# Minibinder variants against the major tail tube protein

Target, the major tail tube protein: MADVNKIPQTLIGFAVYGDSDEMIGVADVELPDLEATTVEIKGAGIAGAADMPIMGHYGGMGLTINWRAITGNHIALSAPKAHDLTIRGSIQHYDAGTGEHATAPLKVVVKAAPKKTGLGKLDTGEQMDASAEFEVLYIKITLDDDEVLEIDKFNYICKIGDTDYLESVRADLGK

Starting binder: SRLRAAERVLRIFRILRELLRSGALASGITFAILRSLPEAAEIPEELLRAVGEGSLEALLAVIDELERRIRAAQ

Folding the sequences together gives this model.
């Protein structure tokens, strides 16, 4: 058997778009974790003594973009302000029901600001191998046309699945 | 946007597994999505403890358990 062309079974590659929907490049993207303040539940019933994320309260959310190909001016993302970024990917998966590989769209919309240590590296005129790190202020994740998560630190939004965890907080604030 | 149709949820689970294995989606976000499901109300305590300790295998096992519950309700 002559396999002259090897295609990965799971292809995770992202096209990254800027404020005006202009494609900036293709990257490997490390999406943020929920670094929310956890509550240690001691002597608790069902949850036990595990550290669990607290919905609606998050400390920091980091985003890392490792550029593989650039078609726009990615240097503009170094400006010390929040940037609107759209990250689009296609996720290959195996559908056991049909017995075939299928793809599903992934869309991540973020408002993200570059971290200050990155600015020092840009002043030397040498970029680290096209890697950039950001602090995320807003994130919305859509998997296969389903909005699975939306967090907005400024507007007190934390929606996960069909649940809006901060609705009452927004009402209390008159928003 | 509703994630409650069983077939859509099972498709989302397949996607989440691939994102987790590739490192593209972090464990905390994945767990938050999984916990939003009504089937997550009775996840075994041992799995919850292991997920809280950072076990990727436990998180994948949570996905497997929820998938099993969804299929059993079919």
């Amino acid at each position: 058997m002559a396999d002259v062309n090897k295609i990965p079974q799971t292809l995770i590659g992202f096209a990254v778009y800027g404020d005006s929907d202009e494609m900036i490049g293709v990257a490997d993207v490390e999406l943020p974790d929920l670094e929310a303040t956890t509550v240690e539940i001691k002597g608790a019933g069902i949850a036990g003594a595990a550290d669990m994320p607290i919905m609606g309260h998050y400390g920091g959310m980091g985003l890392t973009i490792n550029w593989r190909a650039i078609t726009g001016n990615h240097i503009a993302l170094s400006a010390p302000k929040a940037h609107d970024l759209t990250i689009r990917g296609s996720i290959q998966h195996y559908d056991a029901g049909t017995g075939e590989h299928a793809t599903a769209p992934l869309k991540v919309v973020v408002k993200a600001a570059p971290k200050k240590t990155g600015l020092g590296k840009l002043d030397t005129g040498e970029q680290m191998d096209a890697s950039a790190e950001f602090e995320v202020l807003y994130i919305k994740i859509t998997l296969d046309d389903d909005e699975v998560l939306e967090i907005d630190k400024f507007n007190y939004i934390c929606k996960i699945g069909d649940t809006d965890y901060l609705e009452s907080v927004r009402a209390d604030l008159g928003k | 946007s509703r994630l409650r149709a069983a077939e859509r949820v099972l498709r989302i689970f397949r996607i989440l597994r691939e994102l987790l294995r590739s490192g593209a989606l972090a464990s905390g976000i994945t767990f938050a999505i999984l916990r939003s499901l009504p089937e997550a109300a009775e996840i075994p305590e041992e799995l919850l403890r292991a997920v809280g300790e950072g076990s990727l295998e436990a998180l994948l096992a949570v996905i497997d358990e929820l998938e099993r519950r969804i299929r059993a309700a079919q």

Nothing here comes from measurement; every structure and outcome is a computed prediction.

## 1. Position 12

Q: What is the predicted impact on binding strength of leucine in place of the binder's Ile12?

A: Predicted strength is essentially unaffected, so the start remains the running best. Leucine keeps the contact with target Leu143 and reaches Val148 in a shifted pose. Either greasy side chain seems to suit this first-helix position.

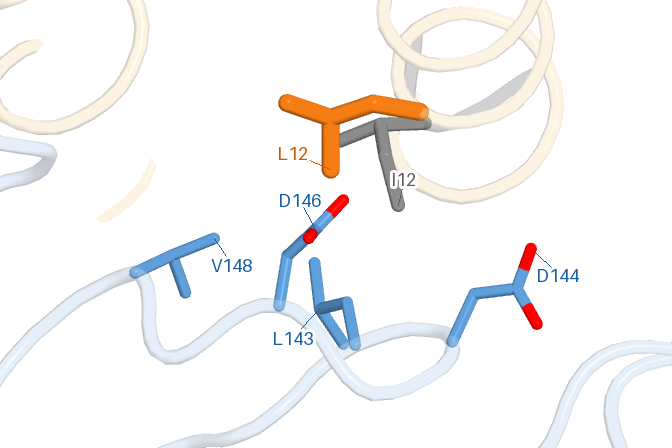
Leucine (orange) in place of Ile12 (gray), with target Leu143, Asp146 and Val148 (blue). The close-ups each come from a single predicted structure, whose polar contacts are dashed; the text counts only contacts that most of the models share.

## 2. Positions 12 and 24

Q: With glycine in place of Ile12 and glutamate in place of Ala24, does the binder hold on any differently?

A: Yes, its predicted hold is far weaker. Ile12 rested on target Leu143, while loop residue Ala24 met target Phe14 and formed a backbone hydrogen bond with Leu31. The variant cannot be placed reliably, but stripping a hydrophobic side chain and putting charge beside an aromatic ring could both hurt.

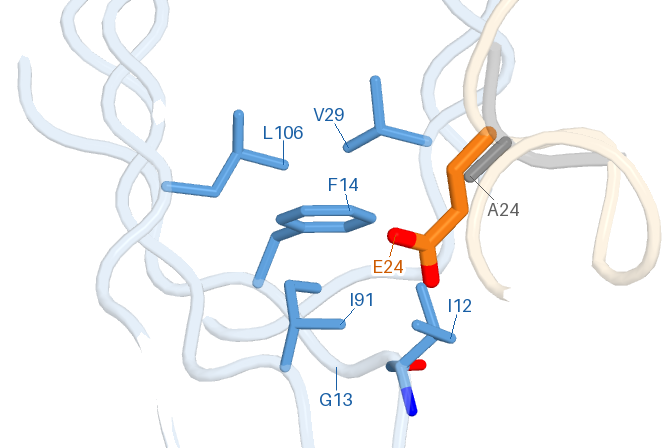
Glutamate in place of Ala24, overlaid on the earlier pose, with target Phe14, Val29 and Leu106.

## 3. Position 35

Q: Does lysine in place of Arg35 reduce the binder's predicted affinity?

A: No, it stays about level, and arginine is kept. This second-helix residue trades a glancing contact with target Met52 for equally faint ones with Val39 and Lys42, suggesting a peripheral role. The shifted pose also gives up contacts from binder Ile12 and Arg14.

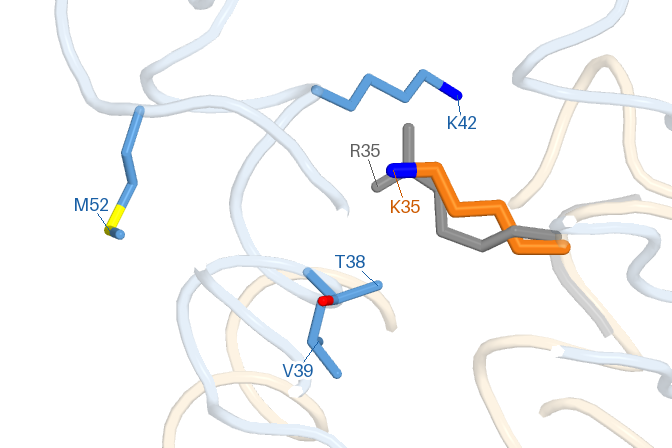
Lysine in place of Arg35, with target Val39, Lys42 and Met52.

## 4. Positions 19, 24 and 26

Q: Is the variant with alanine in place of Leu19, serine in place of Ala24 and glutamine in place of Ala26 predicted to be the better binder?

A: No, it is predicted worse, and its pose is uncertain. Leu19 covered target Ile91 and Leu106, Ala24 met target Phe14, and Ala26 touched target Asp33. Lost hydrophobic contact is a plausible cause, though no replacement is isolated.

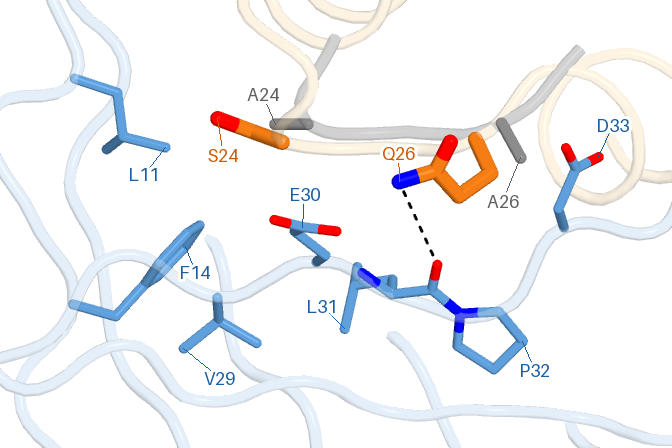
Serine in place of Ala24 and glutamine in place of Ala26, with target Phe14, Leu31 and Asp33.

## 5. Position 14

Q: How does tyrosine in place of Arg14 affect computed binding strength?

A: It changes little, and arginine stays. Tyrosine keeps the first helix's contact with target His93 and adds Asp95. As the pose moves, binder Arg8 gains a salt bridge to target Asp162 while some packing elsewhere is lost, so the changes may cancel.

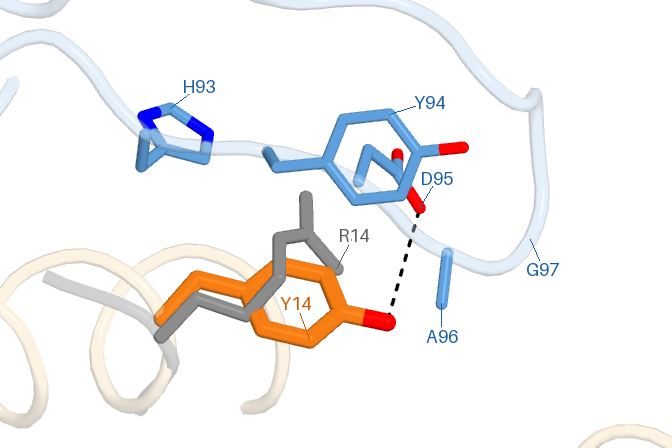
Tyrosine in place of Arg14, with target His93 and Asp95.

## 6. Position 29

Q: If we put threonine in place of Ile29, does the binder's hold change?

A: Yes, it is predicted to hold on far better, and this becomes the running best. Isoleucine, early in the second helix, lay against target Pro32, Asp33, Leu34, Ile141 and Leu149. Threonine instead hydrogen-bonds to the backbone of target Pro32 and Leu34, probably satisfying polar groups that a hydrocarbon could only cover. The pose adjusts: binder Arg8 gains a salt bridge to target Asp162, and binder Ile12 moves from target Leu143 to Val148.

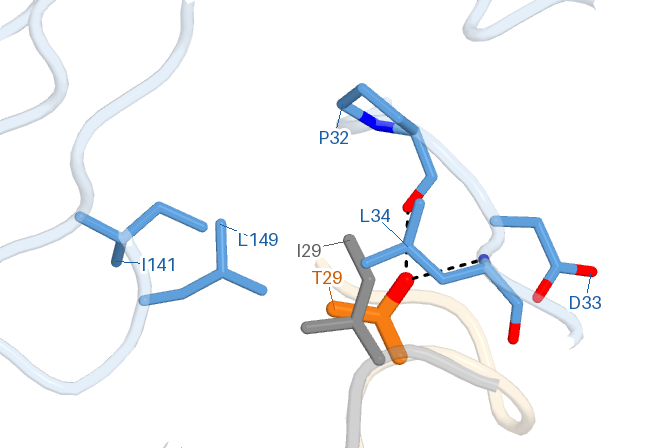
Threonine in place of Ile29, with target Pro32, Asp33 and Leu34.

## 7. Position 23

Q: Does asparagine in place of Gly23 reduce the binder's modelled affinity?

A: Yes, sharply. Glycine only grazed target Glu30, and asparagine finds no lasting partner. Farther away, binder Ile12 leaves target Val148, and binder Ser36 loses its backbone hydrogen bonds to target Asp162 and Thr163. Glycine may permit a loop shape that positions both helices.

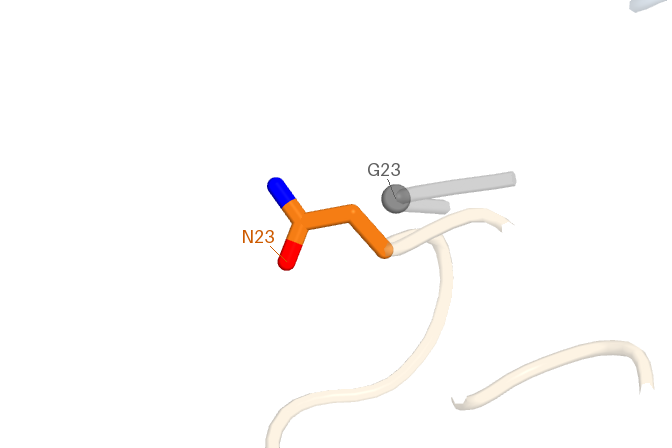
Asparagine in place of Gly23, with no target residue near enough to draw.

## 8. Positions 15 and 38

Q: Are arginine in place of Ile15 and serine in place of Pro38 predicted to make a better binder?

A: No, the prediction is far worse, with no dependable pose. Ile15 nestled among target Ile91, Ala104 and Leu143, and Pro38 touched target Asp162. A charge probably fits that hydrophobic patch poorly, and removing proline may also loosen the binder's loop.

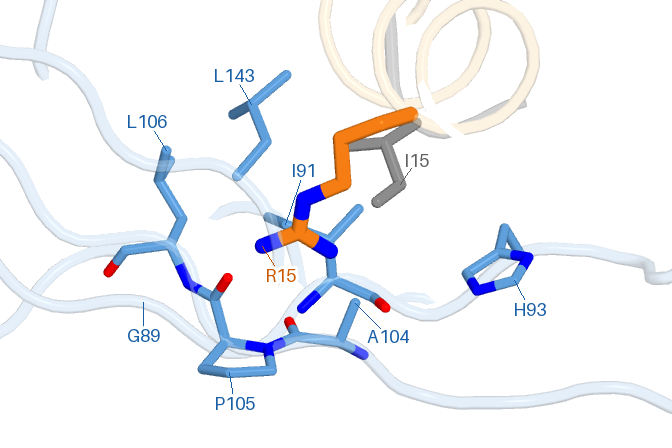
Arginine in place of Ile15, overlaid on the earlier pose, with target Ile91, Ala104 and Leu143.

## 9. Positions 8 and 12

Q: What do tyrosines in place of Arg8 and Ile12 do to binding strength?

A: Predicted strength falls greatly, and the binder's placement is unresolved. Arg8 formed salt bridges with target Asp146 and Asp162, while Ile12 sat against target Asp146 and Val148. Tyrosine cannot supply the positive charge, and its ring may crowd position 12.

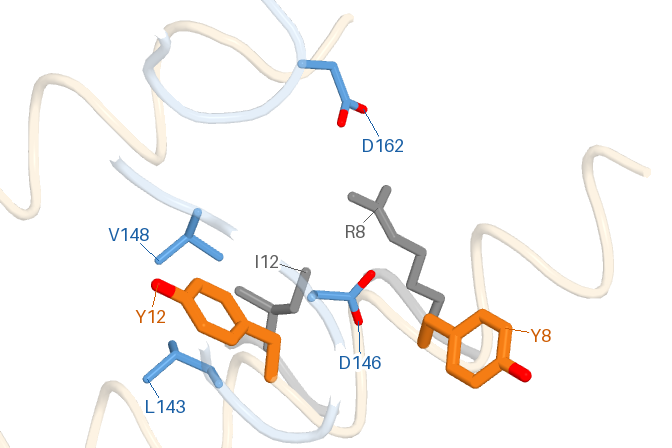
Tyrosines in place of Arg8 and Ile12, overlaid on the earlier pose, with target Asp146, Val148 and Asp162.

## 10. Positions 12, 19 and 24

Q: With lysine in place of Ile12, alanine in place of Leu19 and methionine in place of Ala24, does the binder hold on differently?

A: Yes, its modelled hold weakens. In a shifted pose, Lys12 pairs with target Asp146, but binder Arg8 loses its salt bridges. Ala19 scarcely reaches target Ile91, which leucine covered. Met24 contacts target Phe14 and Leu106 but lacks the backbone bond to Leu31. The new contacts apparently fail to repay the losses.

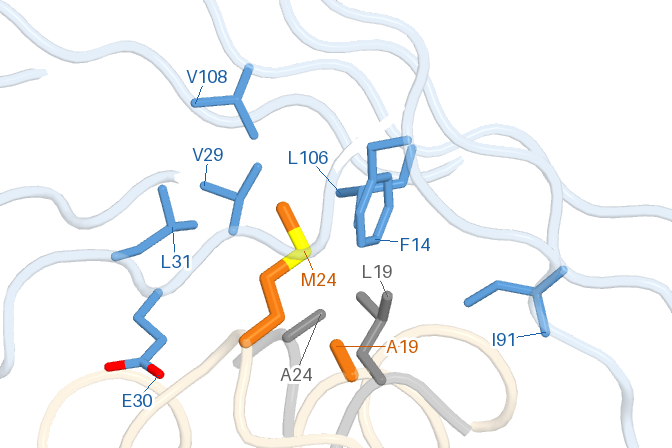
Methionine in place of Ala24 and alanine in place of Leu19, with target Phe14, Ile91 and Leu106.

## 11. Positions 17 and 32

Q: Do tyrosine in place of Arg17 and phenylalanine in place of Ala32 reduce the binder's expected affinity?

A: Yes, by a wide margin. Position 17 has no stable partner either way. Ala32 touched target Ile160, and phenylalanine adds Leu34, Thr38 and Ile41, yet binder Gly28 and Ser36 lose their backbone hydrogen bonds to the target. The ring may push the second helix out of position.

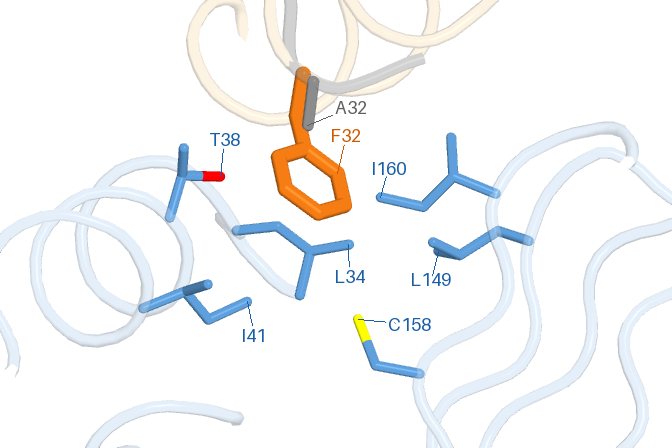
Phenylalanine in place of Ala32, with target Leu34, Thr38, Ile41 and Ile160.

## 12. Positions 26 and 31

Q: Is the variant with lysine in place of Ala26 and tyrosine in place of Phe31 predicted to be the better binder?

A: Yes, it is predicted better, and both replacements join the running best. Lys26 keeps the loop's contact with target Asp33 and adds a salt bridge to Glu30. Tyr31 just brushes target Lys42, where phenylalanine had no lasting contact. Charge pairing on this acidic stretch seems the likelier contributor, but neither replacement is tested alone.

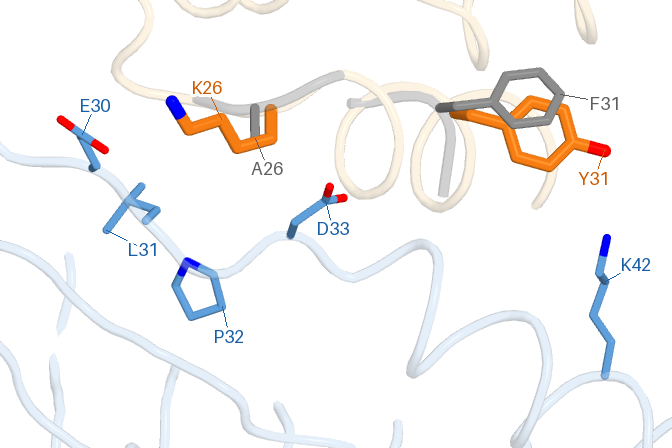
Lysine in place of Ala26 and tyrosine in place of Phe31, with target Glu30, Asp33 and Lys42.

## 13. Positions 36, 37 and 38

Q: What is the impact of valine in place of Ser36, histidine in place of Leu37 and asparagine in place of Pro38?

A: Computed binding strength drops steeply. Ser36 hydrogen-bonded to target Asp162, Thr163 and Tyr165, whereas valine retains only the contact with Ile160. Position 37 moves from target Gly161 and Asp162 to Val148, and position 38 lets go of Asp162. Together they appear to release this target loop.

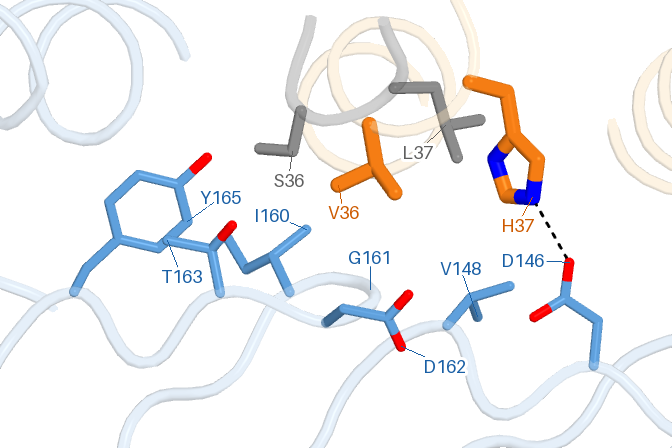
Valine in place of Ser36 and histidine in place of Leu37, with target Val148, Ile160, Asp162 and Tyr165.

## 14. Positions 29, 32 and 36

Q: With isoleucine in place of Thr29, phenylalanine in place of Ala32 and arginine in place of Ser36, does the binder's hold change?

A: Yes, its predicted hold is much poorer. Ile29 bonds through its backbone to target Asp33 but loses threonine's bonds to Pro32 and Leu34. Position 32 leaves target Ile160 for Leu34, Leu149 and Cys158. Arg36 touches target Ile160 without serine's hydrogen bonds. Extra packing seems a poor substitute for these polar anchors.

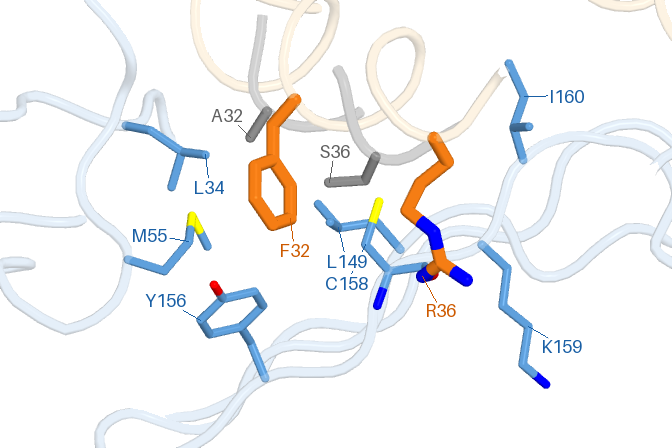
Phenylalanine in place of Ala32 and arginine in place of Ser36, with the old binder overlaid on the new pose beside target Leu34, Cys158 and Ile160.

## 15. Positions 29, 32 and 62

Q: Do isoleucine in place of Thr29, phenylalanine in place of Ala32 and serine in place of Val62 reduce predicted affinity?

A: Yes, greatly. Position 62, in the fourth helix, has no persistent target contact before or after. Threonine's bonds to target Pro32 and Leu34 vanish, while Phe32 meets target Leu34, Val39, Pro53 and Ile160 in a shifted pose. Ser36 is retained here, which points toward the replacements at 29 and 32 without separating them.

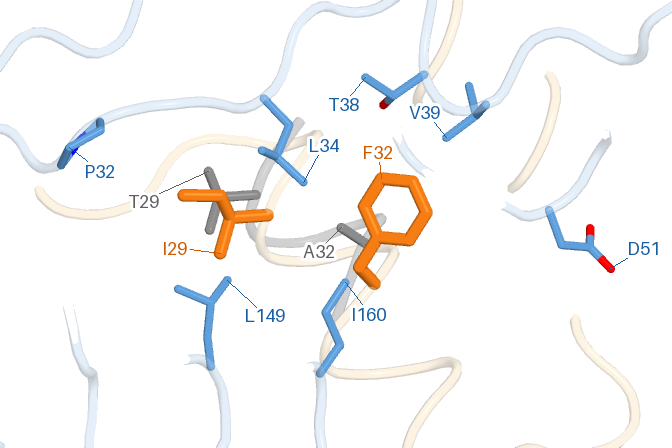
Isoleucine in place of Thr29 and phenylalanine in place of Ala32, with target Pro32, Leu34, Val39 and Ile160.

## 16. Positions 17, 34 and 37

Q: Are tyrosine in place of Arg17, methionine in place of Leu34 and tyrosine in place of Leu37 predicted to make a better binder?

A: Yes, and all three enter the running best. Binder positions 17 and 34 still lack stable partners, and Tyr37 lies against target Gly161 and Asp162 as leucine did. Target Ile160 now meets binder Ile33 instead of Ala32, and binder Glu18 leaves target His93. These contacts do not clearly explain the gain. Tyr17's presence here does make Phe32 the likelier culprit in variant 11.

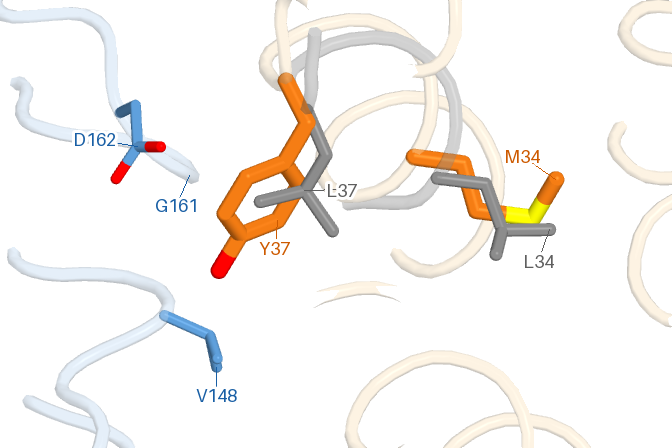
Tyrosine in place of Leu37 and methionine in place of Leu34, with target Val148, Gly161 and Asp162.

## 17. Positions 35 and 37

Q: How do alanine in place of Arg35 and phenylalanine in place of Tyr37 affect binding strength?

A: Predicted strength is about the same, so neither is kept. Alanine loses a marginal contact with target Tyr165, while phenylalanine preserves those with target Gly161 and Asp162. The arginine and the tyrosine hydroxyl both appear dispensable.

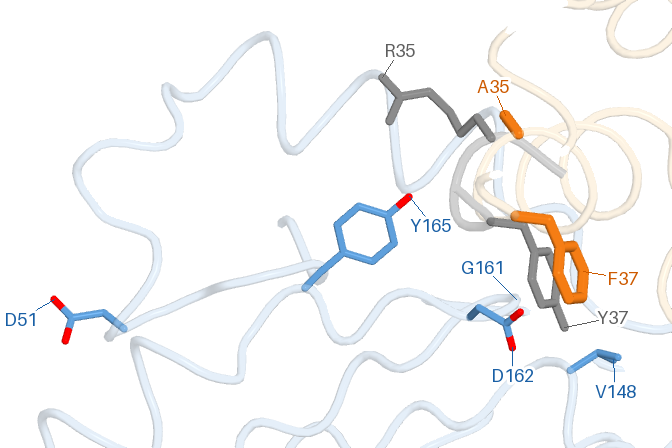
Phenylalanine in place of Tyr37 and alanine in place of Arg35, with target Gly161, Asp162 and Tyr165.

## What this target wants from a binder

The overall best is variant 16, predicted to bind far better than the start, with a confidently modelled interface. It carries Tyr17, Lys26, Thr29, Tyr31, Met34 and Tyr37.

Its sequence: SRLRAAERVLRIFRILYELLRSGALKSGTTYAIMRSYPEAAEIPEELLRAVGEGSLEALLAVIDELERRIRAAQ

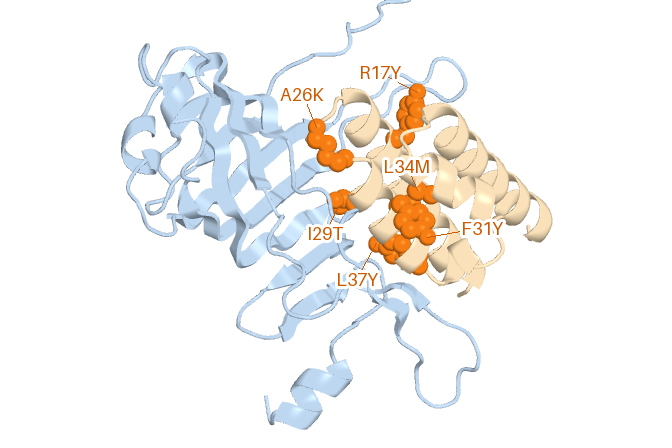
The final complex, with the target pale blue, the binder pale orange and side chains that differ from the start as orange spheres.

Along the binder's first helix, the predictions favor aliphatic side chains at 12, 15, 16 and 19, covering target strand residues Ile91, Ala104, Leu143 and Val148. Beside them, binder Arg8 pairs with target Asp146 and Asp162, and binder Arg11 with target Asp144. In the following loop they favor Gly23, a small Ala24 against target Phe14, and probably a positive charge at 26 for target Glu30.

The second helix does best with small polar anchors near its ends. Thr29, the only gain traced to a single replacement, bonds to the backbone of target Pro32 and Leu34, and Ser36 bonds to target Asp162, Thr163 and Tyr165. Binder Ile33 supplies hydrophobic contact between them, and either tyrosine or phenylalanine suits position 37.

The predictions disfavor asparagine at 23 and isoleucine at 29. On the weaker evidence of combined replacements, they also disfavor a bulky ring at 32, charge at 15, shrinking Leu19, enlarging Ala24, and giving up Arg8 or Ser36.